A nanobody against ribonuclease P protein

The starting design is a 113-residue nanobody that lies across helices and neighbouring loops of the ribonuclease P protein component from Chloroflexota. All structures and binding outcomes here come from computation, not measurement.

Target: MQRERRLRKSSDFAAARRHGRSWADPLLVLIARRNGADASRFGFAVGRRVGNAVVRNQIKRRLRALTRPVDIADGWDLLFIARQGAANSSFSELARAVSRLLKRSRVASL

Starting nanobody: QVQLQESGGGLVQAGGSLRLSCAASGNLFVFISLGWYRQAPGKEREFVAAISSGGRTKYADSVKGRFTISRDNAKNTVYLQMNSLKPEDTAVYYCASGNGRYWGQGTQVTVSS

Folding the sequences together gives this model.
Amino acid sequence: MQRERRLRKSSDFAAARRHGRSWADPLLVLIARRNGADASRFGFAVGRRVGNAVVRNQIKRRLRALTRPVDIADGWDLLFIARQGAANSSFSELARAVSRLLKRSRVASL
Amino acid sequence: QVQLQESGGGLVQAGGSLRLSCAASGNLFVFISLGWYRQAPGKEREFVAAISSGGRTKYADSVKGRFTISRDNAKNTVYLQMNSLKPEDTAVYYCASGNGRYWGQGTQVTVSS
Repeated sequence: MQRERRLRKSSDFAAARRHGRSWADPLLVLIARRNGADASRFGFAVGRRVGNAVVRNQIKRRLRALTRPVDIADGWDLLFIARQGAANSSFSELARAVSRLLKRSRVASL
Repeated sequence: QVQLQESGGGLVQAGGSLRLSCAASGNLFVFISLGWYRQAPGKEREFVAAISSGGRTKYADSVKGRFTISRDNAKNTVYLQMNSLKPEDTAVYYCASGNGRYWGQGTQVTVSS
């Protein structure tokens, strides 16, 4: 996606976890932090407790696909953290979790 | 992950009106910006109108005052109300996401003089 930006540095993930605001859902946690830049970035963290490498990569791919079309306000670092329940979730269940978190956090461009 | 389908095109006399619809599939419609583009034969595709997830609108100068874009989040649909149509509005109209990644198949609008 030409305009999609990715959160990549471990220091940026750590900064989001330390200083961001968070919202929890049964499948995911969303952390949002102002980044001081023009572009917003997405990060995806799926820990080893969630599953093996195949399962973790599938969850990451699904989250990237779900968030790619989303219209996010400028200047946010958004970190989606998978919880153990995500391993057995359907694509639709994961999509609903993302939707609930985006609504609660109000980071979508409105 | 987002599928877009246009409808509402057809043949209309100059001065007439049409309403185009863009139905979107997917779970995150309320967070998606959508717009309309058009392409006449032998011409490049051009911007017509866009609506953000929050309802802010933009229009090409050639359609301002005549076309209105709107969205209905309950129906996952974006509309283009086209009034005072002119022969130069004849084109295939495409619905597209704001990031340019997702496009519909297009619907033909033909305005006869």

Numbering is sequential along each chain, with no antibody scheme. CDR1 makes most of the contacts: binder L28 rests on target L66, V70, V98 and S99, and binder F31 on target V70, S99, L102, K103 and A108. Binder S33 and S53 hydrogen-bond to target D71, while CDR3 lies by target R68 and P69. Each variant is built on the current lead, initially this design, and compared with it.

In the N27→P, R101→D variant, the binder's predicted hold on the target is stronger. In CDR3, R101 puts a positive charge beside target R68, whereas D101 forms a salt bridge with it. In CDR1, P27 keeps the contact with target A95, adds target R96 and makes a backbone hydrogen bond to target S99. Relief of charge repulsion is a plausible cause, but the mutations are not tested separately. Both are carried forward.

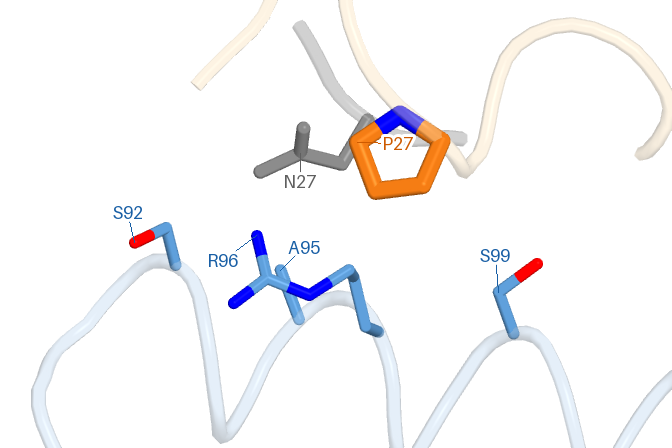
N27→P near target S92, A95, R96 and S99, with the old side chain gray, the new one orange and target residues blue. Throughout, dashed lines are the polar contacts of just the one model drawn; the discussion ignores those that don't recur across predictions.

For S33→A, the model reports that binding improves. This CDR1 residue gives up its hydrogen bond to target D71 and simply packs against it, which suggests that a small side chain fits here without needing a hydroxyl. A33 joins the current lead.

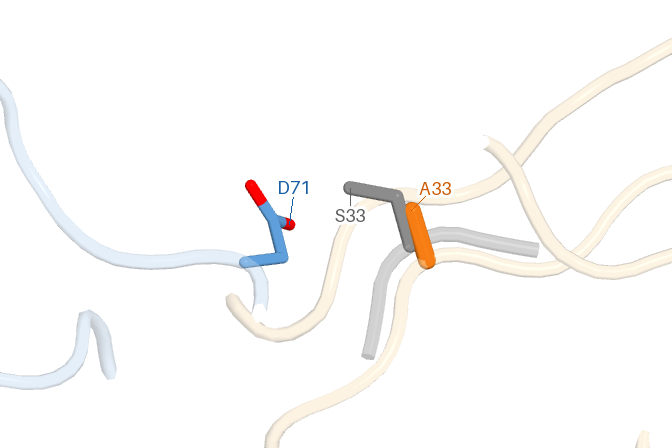
S33→A beside target D71.

If I32→W, S52→R and N99→Y are engineered into this binder, the target is expected to find it a tighter partner. In CDR2, S52 only grazes target D71, but R52 forms a salt bridge with it and a hydrogen bond to target S109. W32 takes over the packing on target P69, and binder residue 99 moves from P69 to target R3 and R5. The pose shifts, bringing binder P27 onto target L66 and F91 and letting binder G54 pair its backbone with target S109. No single mutation can be credited, and all three are kept.

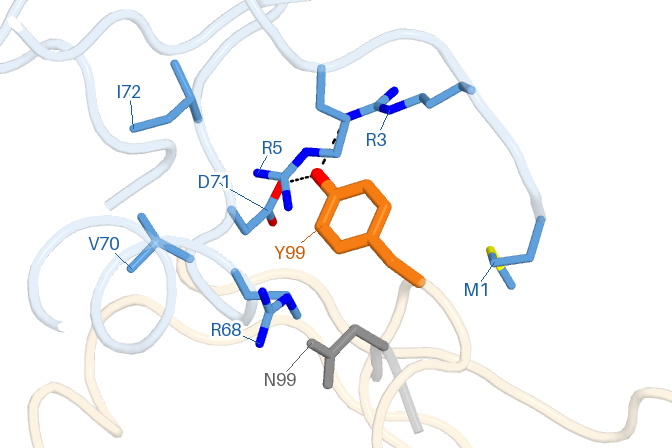
N99→Y with target R3, R5, R68 and D71 among the residues drawn.

For the V30→L, A33→V, Y102→S variant, predicted binding deteriorates sharply. L30 gains packing on target L110, and V33 adds a backbone hydrogen bond to target P69. However, S102 has no lasting contact where the tyrosine covers target R68 and P69, and binder P27 leaves target L66 and F91. Losing the ring or crowding position 33 could be responsible. The current lead stays.

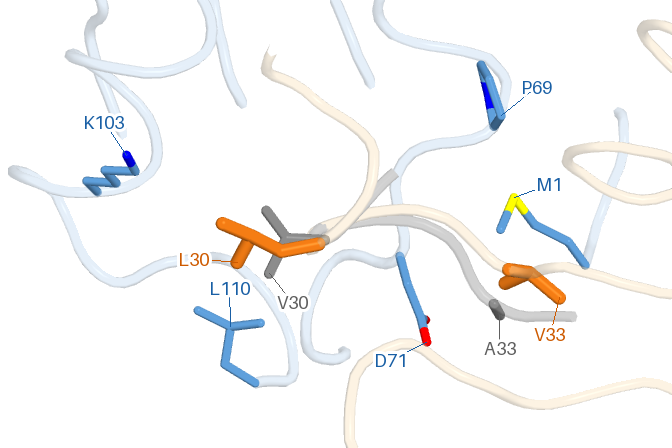
A33→V and V30→L near target P69, D71, K103 and L110.

In the F31→V variant, the modelled hold on the target is far weaker. The phenylalanine fills a largely hydrophobic patch formed by target V70, S99, L102, K103, A108 and L110. With valine the model cannot place the binder reliably, so new contacts cannot be described, but the short side chain presumably fails to span the patch. F31 is retained.

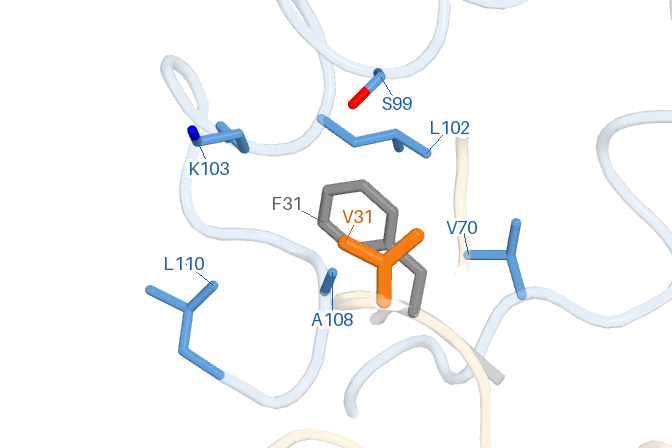
F31→V among target V70, S99, L102, K103, A108 and L110.

With L28→F, the computed result is that binding worsens greatly. The ring keeps the leucine's contacts with target L66, V98 and S99 and adds V70 and A95, while binder P27 loses target F91. Touching more residues does not guarantee a better fit, and the ring may be too bulky for this spot between helices. L28 stays.

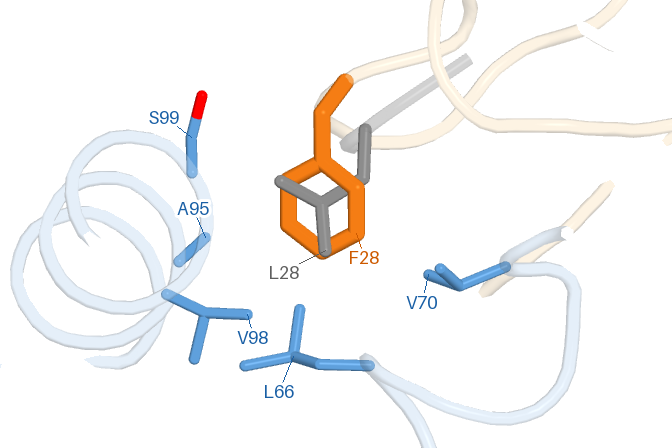
L28→F among target L66, V70, A95, V98 and S99.

If W32→I and A33→S restore two starting residues, the target is predicted to find the binder a much looser partner. Position 32 still packs on target P69 and position 33 on target D71, so the contacts alone do not explain the drop. It does agree with the earlier preference for alanine at 33. Neither reversion is kept.

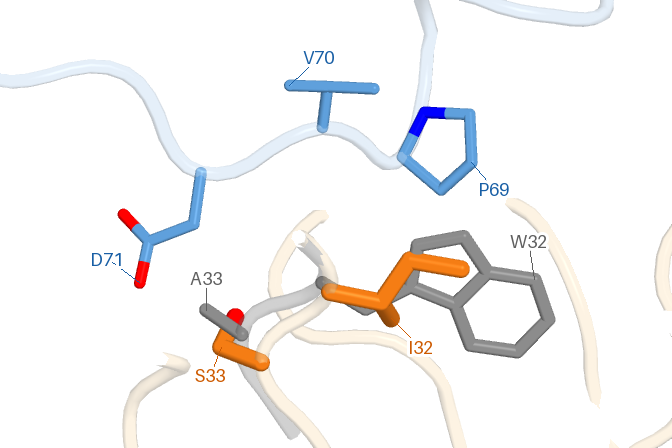
W32→I and A33→S beside target P69, V70 and D71.

For the F31→Q, W32→Y, Y99→D variant, computed binding falls steeply. Q31 keeps the backbone hydrogen bond to target D71 but covers only V70 and L102 of the hydrophobic patch. Y32 still meets target P69, while D99 loses target R3 and R5 and only brushes R68 and P69. A polar side chain in place of F31 is a likely contributor, though it is not isolated here. The variant is set aside.

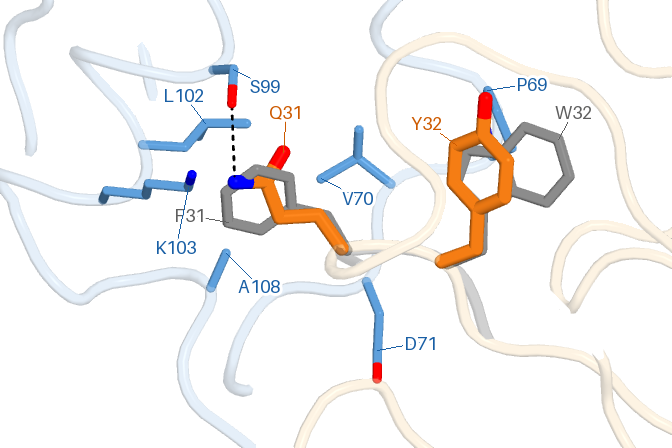
F31→Q and W32→Y near target P69, V70, D71 and L102.

In the Y99→W, Y102→Q variant, the predicted hold is weaker. W99 keeps target R5 and trades R3 for D71. Q102 scarcely reaches target R68 and loses P69. Both variants that remove Y102 fare worse, hinting that its ring matters, although each carries other mutations. Both tyrosines remain.

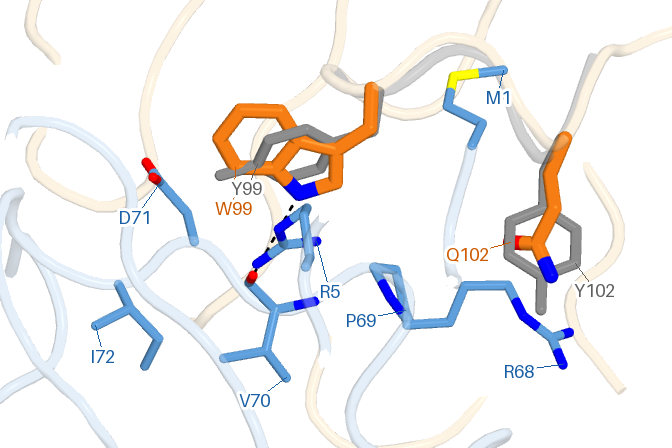
Y99→W and Y102→Q near target R5, R68, P69 and D71.

For G98→T, the model indicates that binding improves. Neither residue makes a lasting target contact at this CDR3 position. Next door, binder Y99 gains packing on target P69 and D71, while binder D101 stops packing on target R68. Threonine may act indirectly, by shaping or stiffening the loop. T98 enters the current lead.

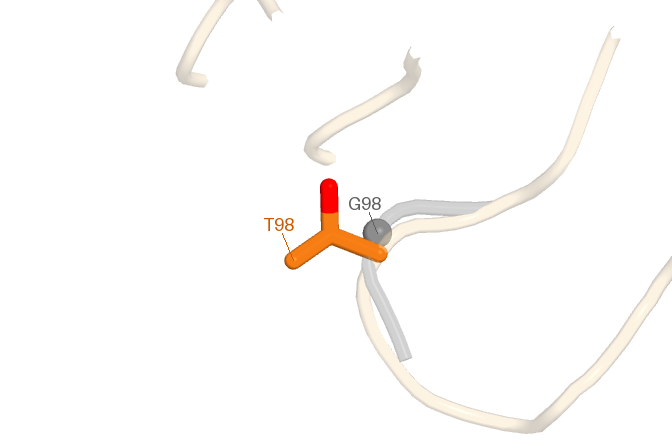
G98→T, with no target residue close enough to be drawn.

If G100→W is introduced, the target is expected to find the binder a far looser partner. The CDR3 glycine makes a backbone hydrogen bond to target R68. Tryptophan loses it and packs on target M1, and binder Y99 comes off target P69, suggesting that the side chain disturbs the loop. G100 is kept.

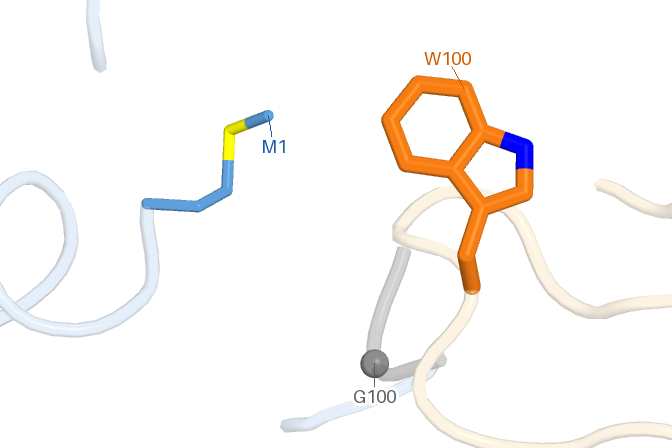
G100→W near target M1, with the old binder laid onto the new pose.

For the G100→D variant, modelled binding deteriorates severely. Aspartate packs on target R68 and forms a salt bridge with it, but the glycine's backbone bond disappears. Binder Y99 also loses target P69, and binder Y102 loses target R68. The charge pair apparently cannot repay these losses, and the current lead stands.

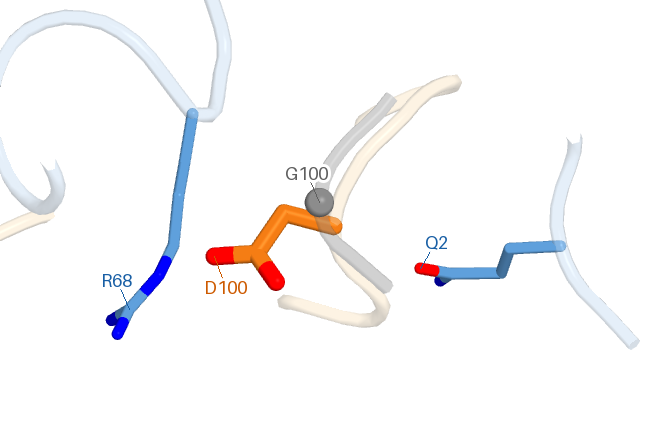
G100→D beside target Q2 and R68.

In the G100→E variant, the computed hold is weaker, though less drastically. Glutamate only grazes target M1, the backbone bond to target R68 is gone, and binder Y99 leaves target P69 and D71. All three replacements lose that bond and the contact of Y99 with P69, so the loop probably needs glycine's small size or backbone freedom. Glycine stays.

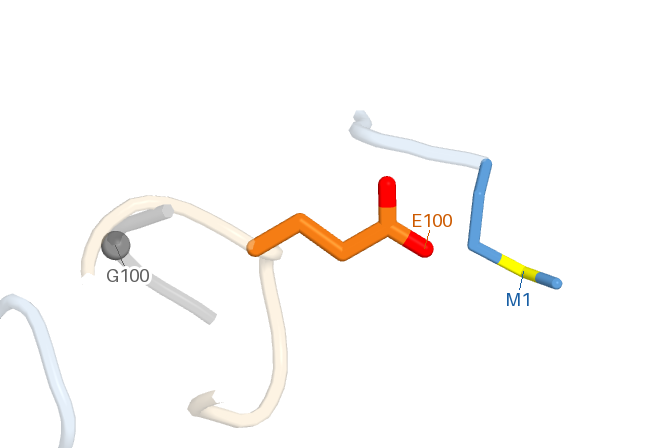
G100→E near target M1, with the old binder laid onto the new pose.

When F31→V is tried on the lead that now carries T98, predicted binding worsens greatly. This time there is a pose to inspect: valine keeps the backbone hydrogen bond to target D71 but packs only on target V70. The ring's wider coverage therefore seems to be what counts, and F31 remains.

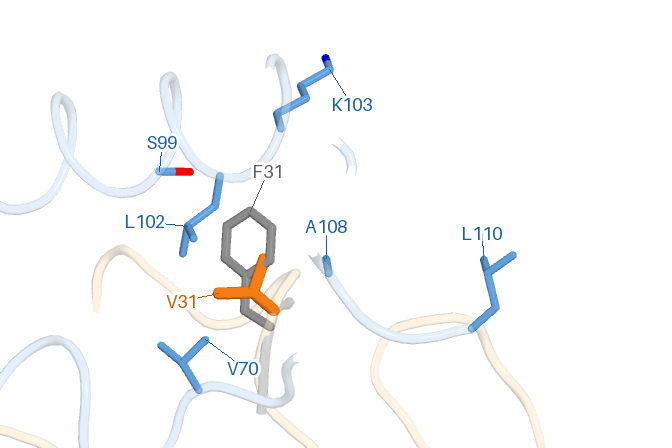
F31→V against the patch of target V70, S99, L102, K103, A108 and L110.

If S53→E is built into CDR2, the target is predicted to find the binder a looser partner. Glutamate keeps the serine's hydrogen bonds to target D71 and S109 and adds packing on both and on target A108, but binder R52 loses its bond to S109. A negative charge so near D71 may also be unfavorable. S53 is retained.

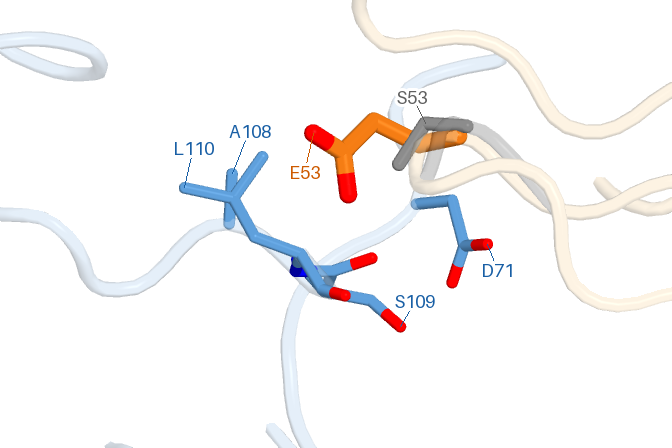
S53→E beside target D71, A108, S109 and L110.

For the P27→Y variant, modelled binding persists about unchanged. Tyrosine keeps the proline's contacts with target L66, F91 and A95 and adds S92. This position seems to have room for a larger ring without profiting from it, and the current lead keeps proline.

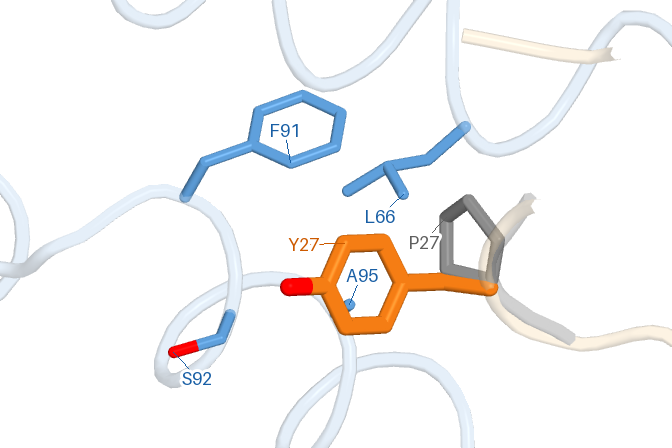
P27→Y among target L66, F91, S92 and A95.

In the W32→V variant, the predicted hold is weaker. Valine still touches target P69, and binder Q1 and V2 pick up target A65 and P69, respectively. Since only position 32 changes, this supports a role for tryptophan, whose broad face probably covers the proline better. W32 stays.

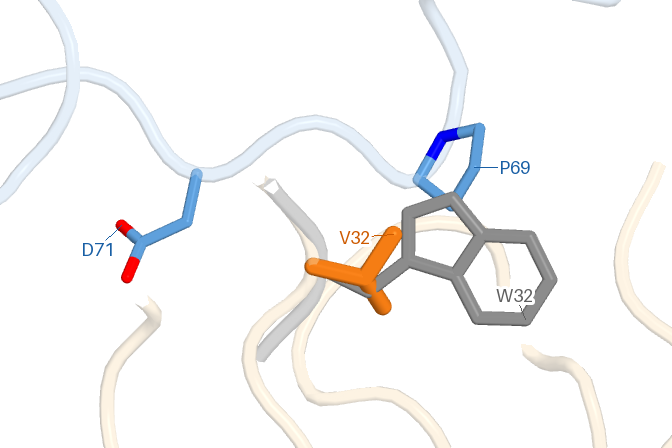
W32→V beside target P69 and D71.

The best design overall is the lead established by G98→T, which also carries N27→P, I32→W, S33→A, S52→R, N99→Y and R101→D. It is predicted to bind far better than the starting design, and its interface is modelled with confidence.

Final nanobody: QVQLQESGGGLVQAGGSLRLSCAASGPLFVFWALGWYRQAPGKEREFVAAIRSGGRTKYADSVKGRFTISRDNAKNTVYLQMNSLKPEDTAVYYCASTYGDYWGQGTQVTVSS

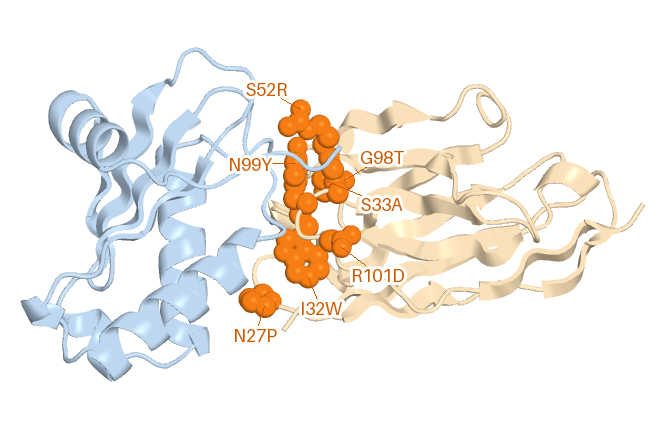
The whole final complex, with the target pale blue, the binder pale orange and side chains that differ from the start as orange spheres.

The predictions favor a binder anchored through CDR1, with phenylalanine at 31 on the patch around target V70 and L102, leucine at 28 against target L66 and V98, and tryptophan at 32 over target P69. Binder position 33 does best with alanine, while 27 accepts proline or tyrosine. In CDR2, the favored arrangement has R52 pairing with target D71, and S53 and G54 hydrogen-bonding to target S109.

In CDR3, the predictions favor threonine at 98, glycine at 100 for its backbone bond to target R68, and, less certainly, tyrosines at 99 and 102 around target P69. Aspartate at 101 removes a like-charge pairing with target R68, though it is not a steady contact in the final model. The changes to avoid, as modelled, are smaller side chains at binder positions 31 and 32, phenylalanine at 28, glutamate at 53, and bulky or acidic replacements for G100, even where they add a contact or a salt bridge.